Mutating a nanobody against a DUF370 protein

The target is a DUF370 domain-containing protein from a Chloroflexota bacterium: MVVAQSHNGASELVHVGFGHFLAVDKILALANMSKGTAPIQRLVRDAKKRGNIVDMTTGRKTKTAVITQSGHIVLLAITPEAVAGRVSGRTARESLAEGE

The starting nanobody, numbered sequentially like the target, is: QVQLVESGGGLVQPGGSLRLSCVASGFTSDDYMMNWFRQAPGKEREFVAGVLRALDITYYADSVKGRFTVSRDDAKNTVYLQMNSLKPEDTGVYYCKRFDYSTGSALWGQGTQVTVSS

Backbone model:
């Protein structure tokens, strides 16, 4: 199952709104900030205090916190469902043949 | 003094299993991310699997999903990587890396060798 890696691990980018892009292979998890619990709110606060936030909201309401491999948290103004749909759309063209 | 120590590597046949341990000492916060990486000779270090303790979620690289499992024993400050159905391409040095959100600091372990060969 190496079909998704046609270019030796080259990273794909996904548009995450307002002209910002993320590398798909660096995304570990998407957290809903509109329904965020105390743990995710604490993590975002601590990450911000330590300079480990990348703010891609362009001043709009934060809807998604993206957990990355480095521990940085990326804040987005689009929903987790929108991000997941865009990530799936990029890879789903090649995995639609598998029925996912 | 803060420390991460990996153990559990070894030589195993294809289809076999190994369990890696990463023991953390000297840390005072439970708000951490602990990730396993591996590096084959001549290749870049690549993400394998990990856990974000604060949200109690685990995540996996596509190449290991369904075969590897991350778990924790908080009383022992240990994170495990259970590796089943091992393949020759799983061969490499496995490192644990801990990122502490309360300090913003990261630390790497020394690595443990895993060799999968007939």
């Amino acid at each position: 199952m190496v079909v998704a890696q046609s270019h030796n691990g080259a990273s794909e980018l996904v548009h995450v709104g307002f002209g910002h892009f993320l590398a798909v292979d660096k995304i570990l998890a998407l957290a809903n900030m509109s329904k965020g619990t105390a743990p995710i709110q604490r993590l975002v606060r601590d990450a911000k205090k330590r300079g480990n936030i990348v703010d891609m909201t362009t001043g709009r309401k934060t809807k998604t916190a993206v957990i990355t491999q480095s521990g940085h948290i990326v804040l987005l103004a689009i929903t987790p469902e929108a991000v997941a749909g865009r990530v799936s759309g990029r890879t789903a063209r090649e995995s639609l043949a598998e029925g996912e | 003094q803060v420390q991460l120590v990996e153990s559990g590597g070894g030589l195993v046949q294809p289809g076999g299993s190994l369990r890696l341990s990463c023991v953390a000492s000297g840390f005072t916060s439970d708000d951490y991310m602990m990730n396993w990486f591996r590096q084959a000779p001549g290749k870049e270090r690549e993400f394998v699997a990990g856990v974000l303790r604060a949200l109690d979620i685990t995540y996996y690289a596509d190449s290991v999903k369904g075969r590897f499992t991350v778990s924790r024993d908080d009383a022992k400050n240990t994170v495990y990587l259970q590796m089943n159905s091992l393949k020759p391409e799983d061969t490499g040095v496995y490192y644990c890396k801990r990122f502490d959100y309360s300090t913003g600091s990261a630390l790497w372990g020394q690595g443990t060798q895993v060799t999968v060969s007939s």

All structures and binding changes here are computed predictions, not measurements.

Binder D31 forms a salt bridge with target R42, touches L43 and sits near the like-charged D46, while binder L52 rests against target L43 and I67. Does D31→S/L52→I bring stronger binding than the starting design's?

No, predicted binding is about the same, so the start remains the parent, the best design so far. S31 hydrogen bonds to target D46, and I52 touches only target I67. Relief from repulsion may offset the lost salt bridge.

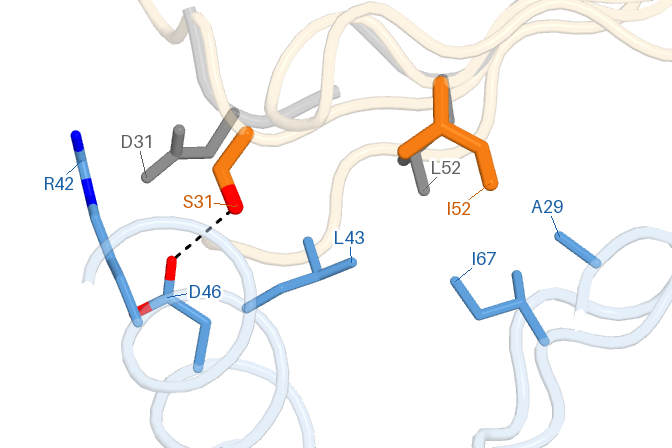
D31→S/L52→I near target R42, D46 and I67, with old side chains gray, new ones orange and target residues blue. Each close-up shows one of several predicted models, with close polar atoms joined by dashes; the text follows the consensus of the predictions, so the two can differ.

Binder M33, in CDR1, touches target L28 and G71. Does binding get worse or better with M33→L?

Most likely neither, by the prediction, and the parent stays. Leucine loses G71 but keeps L28, suggesting that either hydrophobic side chain serves here.

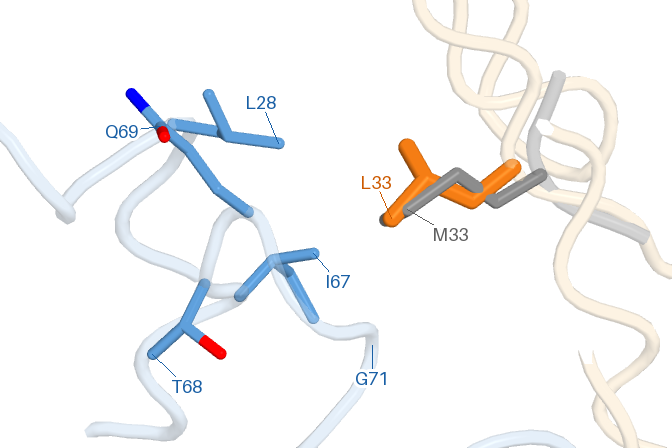
M33→L beside target L28, Q69 and G71.

Binder L55, in CDR2, nestles against target P39, I40 and L43, and binder D31 pairs with target R42. Were the binder to carry D31→S/L55→Q, how would it fare?

Far worse than the parent in the model, with no reliable pose. D31→S was tolerated in the first candidate, so suspicion falls on placing polar glutamine against a hydrophobic patch.

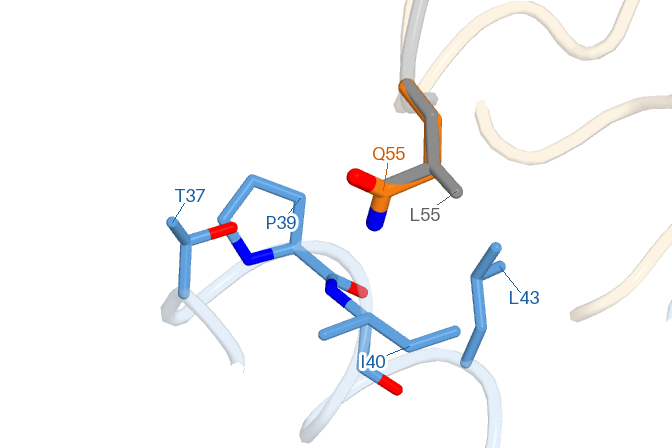
L55→Q laid onto the parent's pose, near target P39, I40 and L43.

Binder Y59, in CDR2, leans on target L28. In which direction does Y59→W push binding?

Downward, the model predicts. The pose is too uncertain to show new contacts, but the larger indole may fit poorly beside L28.

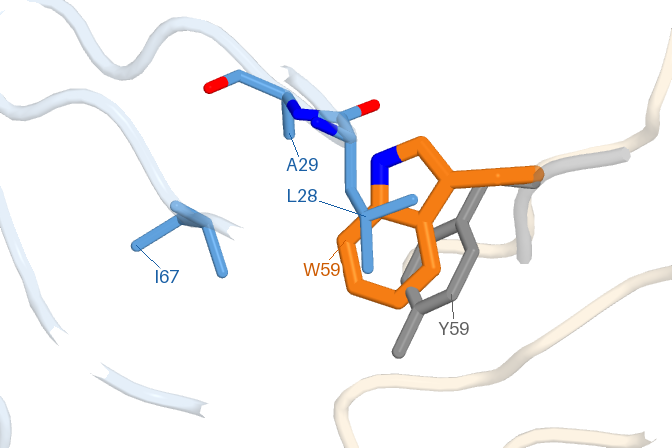
Y59→W near target L28, A29 and I67.

Binder L52 contacts target L43 and I67, and the backbone of binder S102 hydrogen bonds to target R50. Before L52→M/S102→W goes on an order sheet, does it hurt binding?

Yes, predicted binding suffers badly, and no dependable pose emerges. Methionine's flexibility or tryptophan's bulk could be responsible; this candidate cannot separate them.

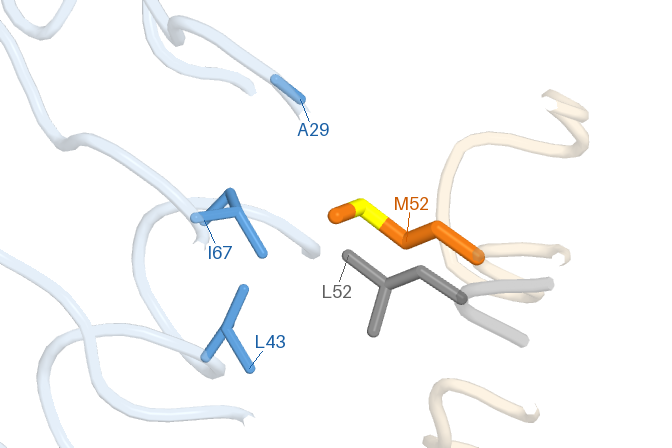
L52→M near target A29, L43 and I67.

Binder L55 covers target P39, I40 and L43. Does L55→W give stronger binding than the parent's?

No, modelled binding weakens sharply, and the binder's placement becomes uncertain. Tryptophan is hydrophobic too, so this helical patch probably selects for size and shape as well.

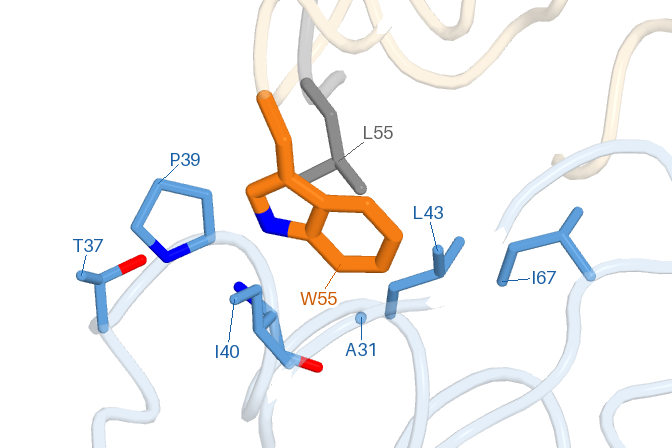
L55→W among target P39, I40, L43 and I67.

Is binding worse or better with L55→F/Y59→F, which alters the binder's contacts with that same helical patch and with target L28?

Most likely much worse, with no convincing predicted complex. Another aromatic ring at binder position 55 is a plausible cause, though the loss of tyrosine's hydroxyl is not tested alone.

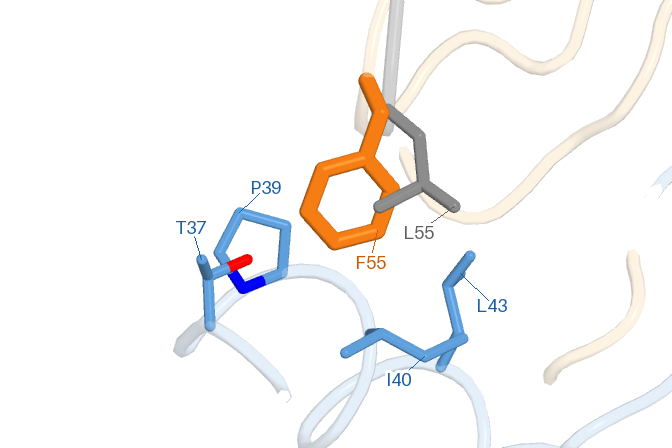
L55→F laid onto the parent's pose, beside target P39, I40 and L43.

Binder D31 lies by target R42, L43 and D46, and binder Y59 by target L28. How would a binder carrying D31→R/Y59→P fare?

Better, according to the model, and it becomes the parent. R31 only grazes target L43, while P59 keeps the L28 contact. Binder A54 and L55 gain target P39 and A31 respectively, binder K97 hydrogen bonds to the backbone of target Q69, and binder M33 loses target G71. Less repulsion near D46 or a reshaped CDR2 may help, but neither mutation can be credited alone.

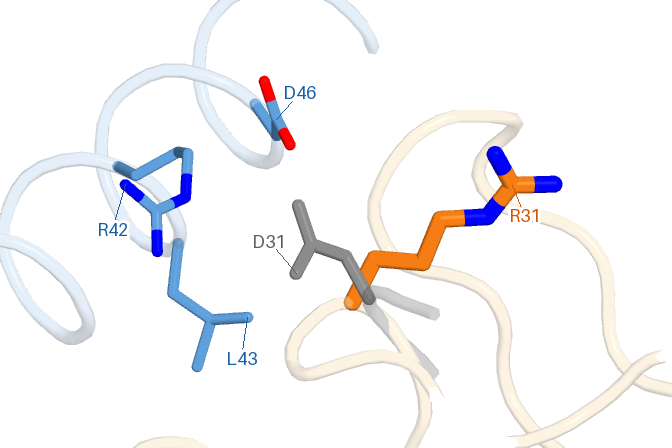
D31→R beside target R42, L43 and D46.

Binder D30, in CDR1, forms a salt bridge with target R42. Which way does D30→E push binding?

Nowhere much; predicted binding stays put, and D30 is retained. Glutamate makes the same salt bridge, so the extra length seems to matter little.

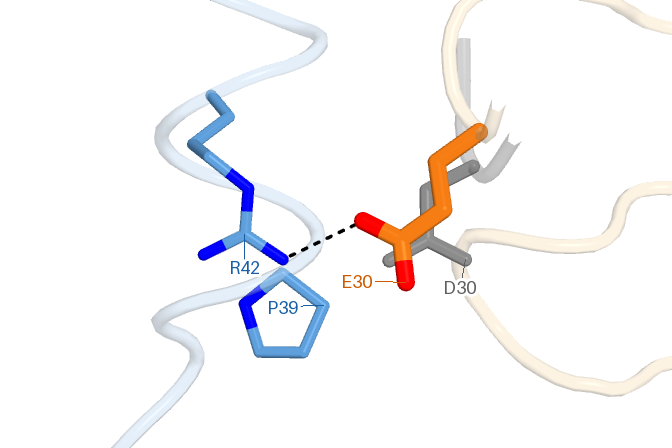
D30→E near target P39 and R42.

Binder L52 now rests on target I67. Would L52→Y hurt binding?

Yes, severely in the prediction, which offers no trustworthy pose. The space beside I67 may be too tight for a long, rigid ring with a polar tip.

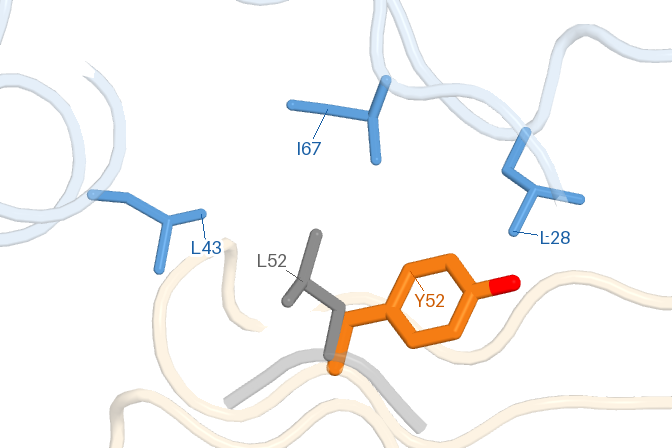
L52→Y laid onto the parent's pose, near target L28, L43 and I67.

Binder S102, in CDR3, hydrogen bonds through its backbone to target R50. Does S102→P bring about stronger binding?

Yes, stronger binding is predicted, and the mutation is carried forward. Proline keeps that bond and touches target D46. Binder R31 now lies against target R42 and forms a salt bridge with D46. Target P39 passes from binder A54 to L55, which lets go of target A31. Proline's ring may hold the loop in a favorable shape.

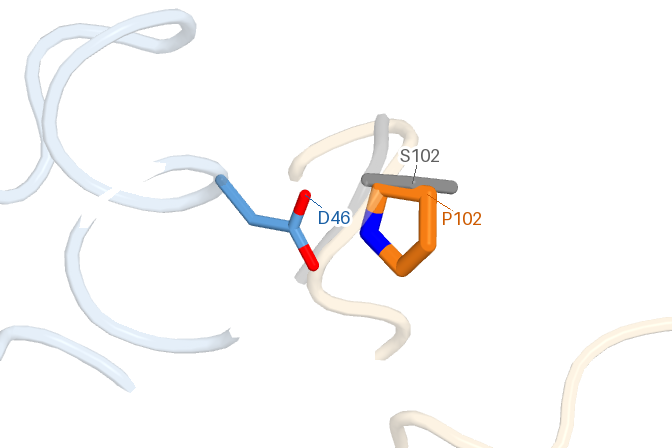
S102→P beside target D46.

Binder K97, in CDR3, only brushes target Q69 and S70 in this parent. Does binding get worse or better with K97→N?

Far worse, the model says. Asparagine finds no lasting contact, and the pose shifts. Binder R31 loses target R42 and D46, and binder L52 loses target I67, although binder L55 and Y101 reach I67 and Y101 bonds to target N52. Lysine's length or charge may help orient the whole binder.

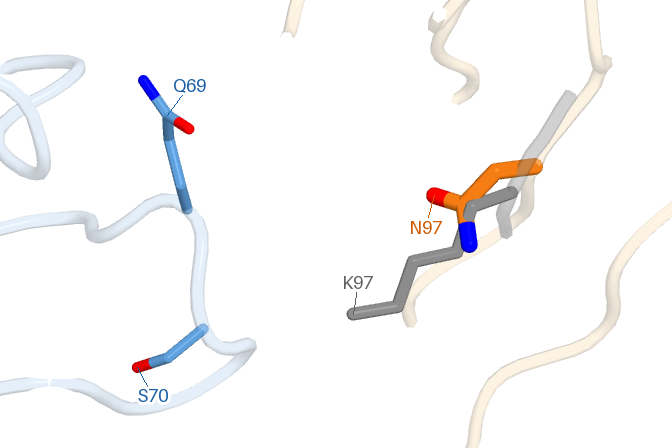
K97→N near target Q69 and S70.

Binder G104 lightly touches target R50 and N52, as binder K97 does target Q69 and S70. Were the binder to carry K97→T/G104→H, how would it compare with the parent?

It is expected to do far worse, and it cannot be placed with confidence. Losing lysine again could be enough, but histidine may also crowd the loop.

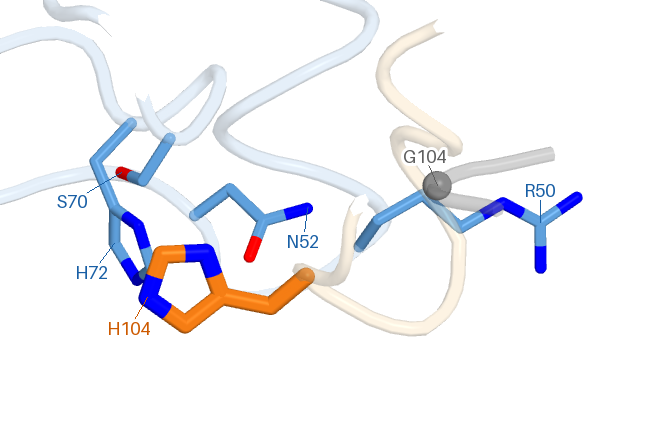
G104→H laid onto the parent's pose, near target R50, N52, S70 and H72.

Binder F99, in CDR3, lies over target G71. In which direction does F99→Y move binding?

Computed binding holds about level, so F99 stays. Tyrosine keeps G71 and hydrogen bonds to target N52, while binder L55 gains target I67. The new bond may merely repay the cost of taking the hydroxyl out of water.

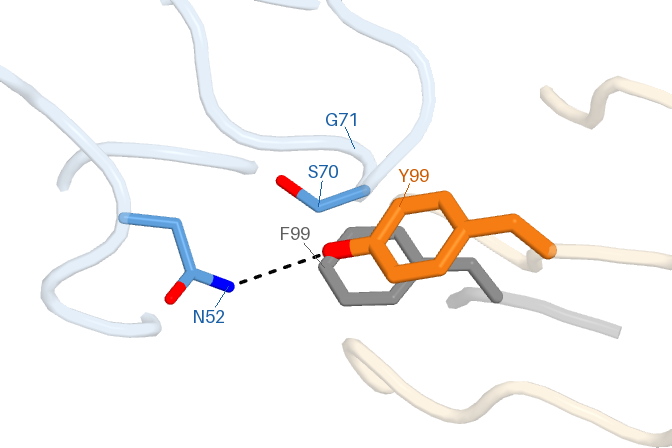
F99→Y beside target N52, S70 and G71.

Binder L52 still sits against target I67. Does L52→I, on its own this time, hurt binding?

No, it is predicted to help, and this candidate becomes the parent. I52 keeps I67, which binder L55 now reaches too. Isoleucine's branch near the backbone may suit the target's strand. The earlier neutral result could reflect the accompanying D31→S or the different parent.

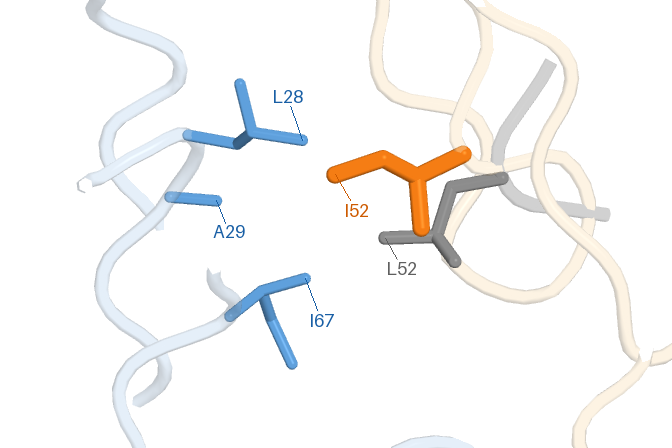
L52→I near target L28, A29 and I67.

Binder G104 skims target R50 and N52. Does G104→E strengthen binding?

No, predicted binding weakens greatly. Glutamate contacts target A47, R50 and N52, hydrogen bonding to N52 and the backbone of A47. These gains do not explain the drop; perhaps the loop needs glycine's small size or flexibility.

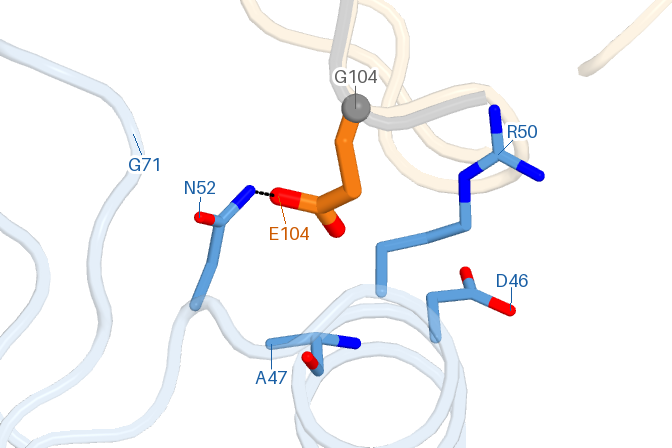
G104→E among target A47, R50 and N52.

Binder R31 touches target R42 and L43 and pairs with target D46, which binder P102 also contacts. Is binding worse or better with R31→Y/P102→W?

Much worse, as modelled. Y31 keeps R42 and L43 without the salt bridge, and W102 trades D46 for a backbone hydrogen bond to target R50. Binder Y101 also loses D46, and binder K97 loses its bond to target Q69. The retreat from D46 is a likely cause, though the blame cannot be divided between the mutations.

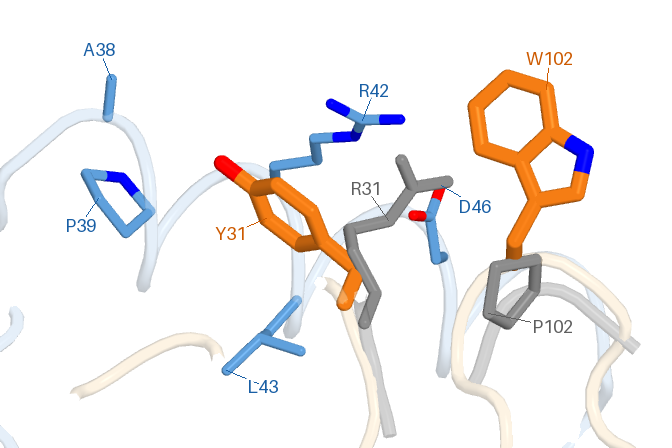
R31→Y/P102→W near target R42, L43 and D46.

Binder P102 presses against target D46. How would the binder fare with the reversion P102→S?

Likely worse, by the prediction, so proline stays. Serine makes only glancing contact with target D46 and R50. Binder R31 loses target L43, and binder Y101 exchanges D46 for a hydrogen bond to the backbone of target G71. This supports the idea that proline positions its neighbors.

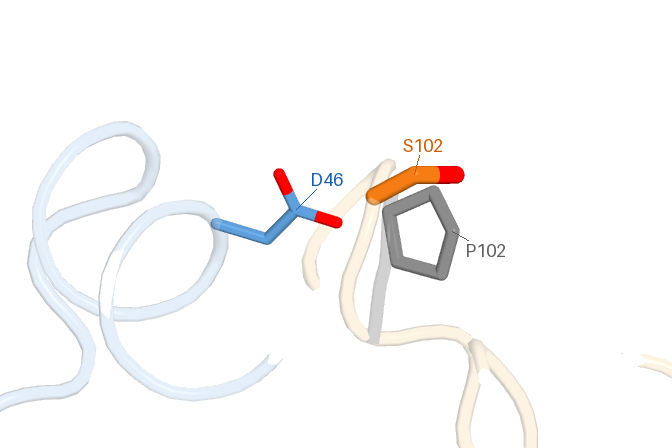
P102→S beside target D46.

Which design comes out best overall? It carries D31→R/L52→I/Y59→P/S102→P and is predicted to bind far better than the start, with moderate confidence in the modelled interface.

Its sequence is: QVQLVESGGGLVQPGGSLRLSCVASGFTSDRYMMNWFRQAPGKEREFVAGVIRALDITPYADSVKGRFTVSRDDAKNTVYLQMNSLKPEDTGVYYCKRFDYPTGSALWGQGTQVTVSS

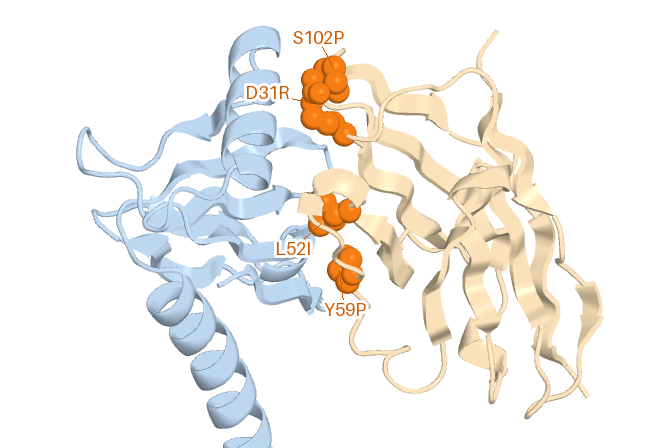
The final complex, with the target pale blue, the binder pale orange and side chains changed from the start as orange spheres.

What does this target want from a binder? The predictions favor moderately sized aliphatic side chains in CDR2: I52 on target I67, and L55 on target P39, I40, L43 and I67. Binder M33, F47 and P59 cover target L28, with leucine tolerated at 33. Around target D46 they favor the binder's rigid P102, alongside aromatic Y101 and positively charged R31, although R31 and P59 were only introduced together. Either acid serves at binder position 30, and either phenylalanine or tyrosine at 99.

The predictions also favor keeping the binder's long K97 near the backbone of target Q69, and glycine at 104, even where their contacts look slight. In the binder they argue against aromatic rings at 52 and 55, tryptophan at 59 and, less directly, glutamine at 55 and tryptophan at 102. Extra hydrogen bonds alone do not ensure better predicted binding.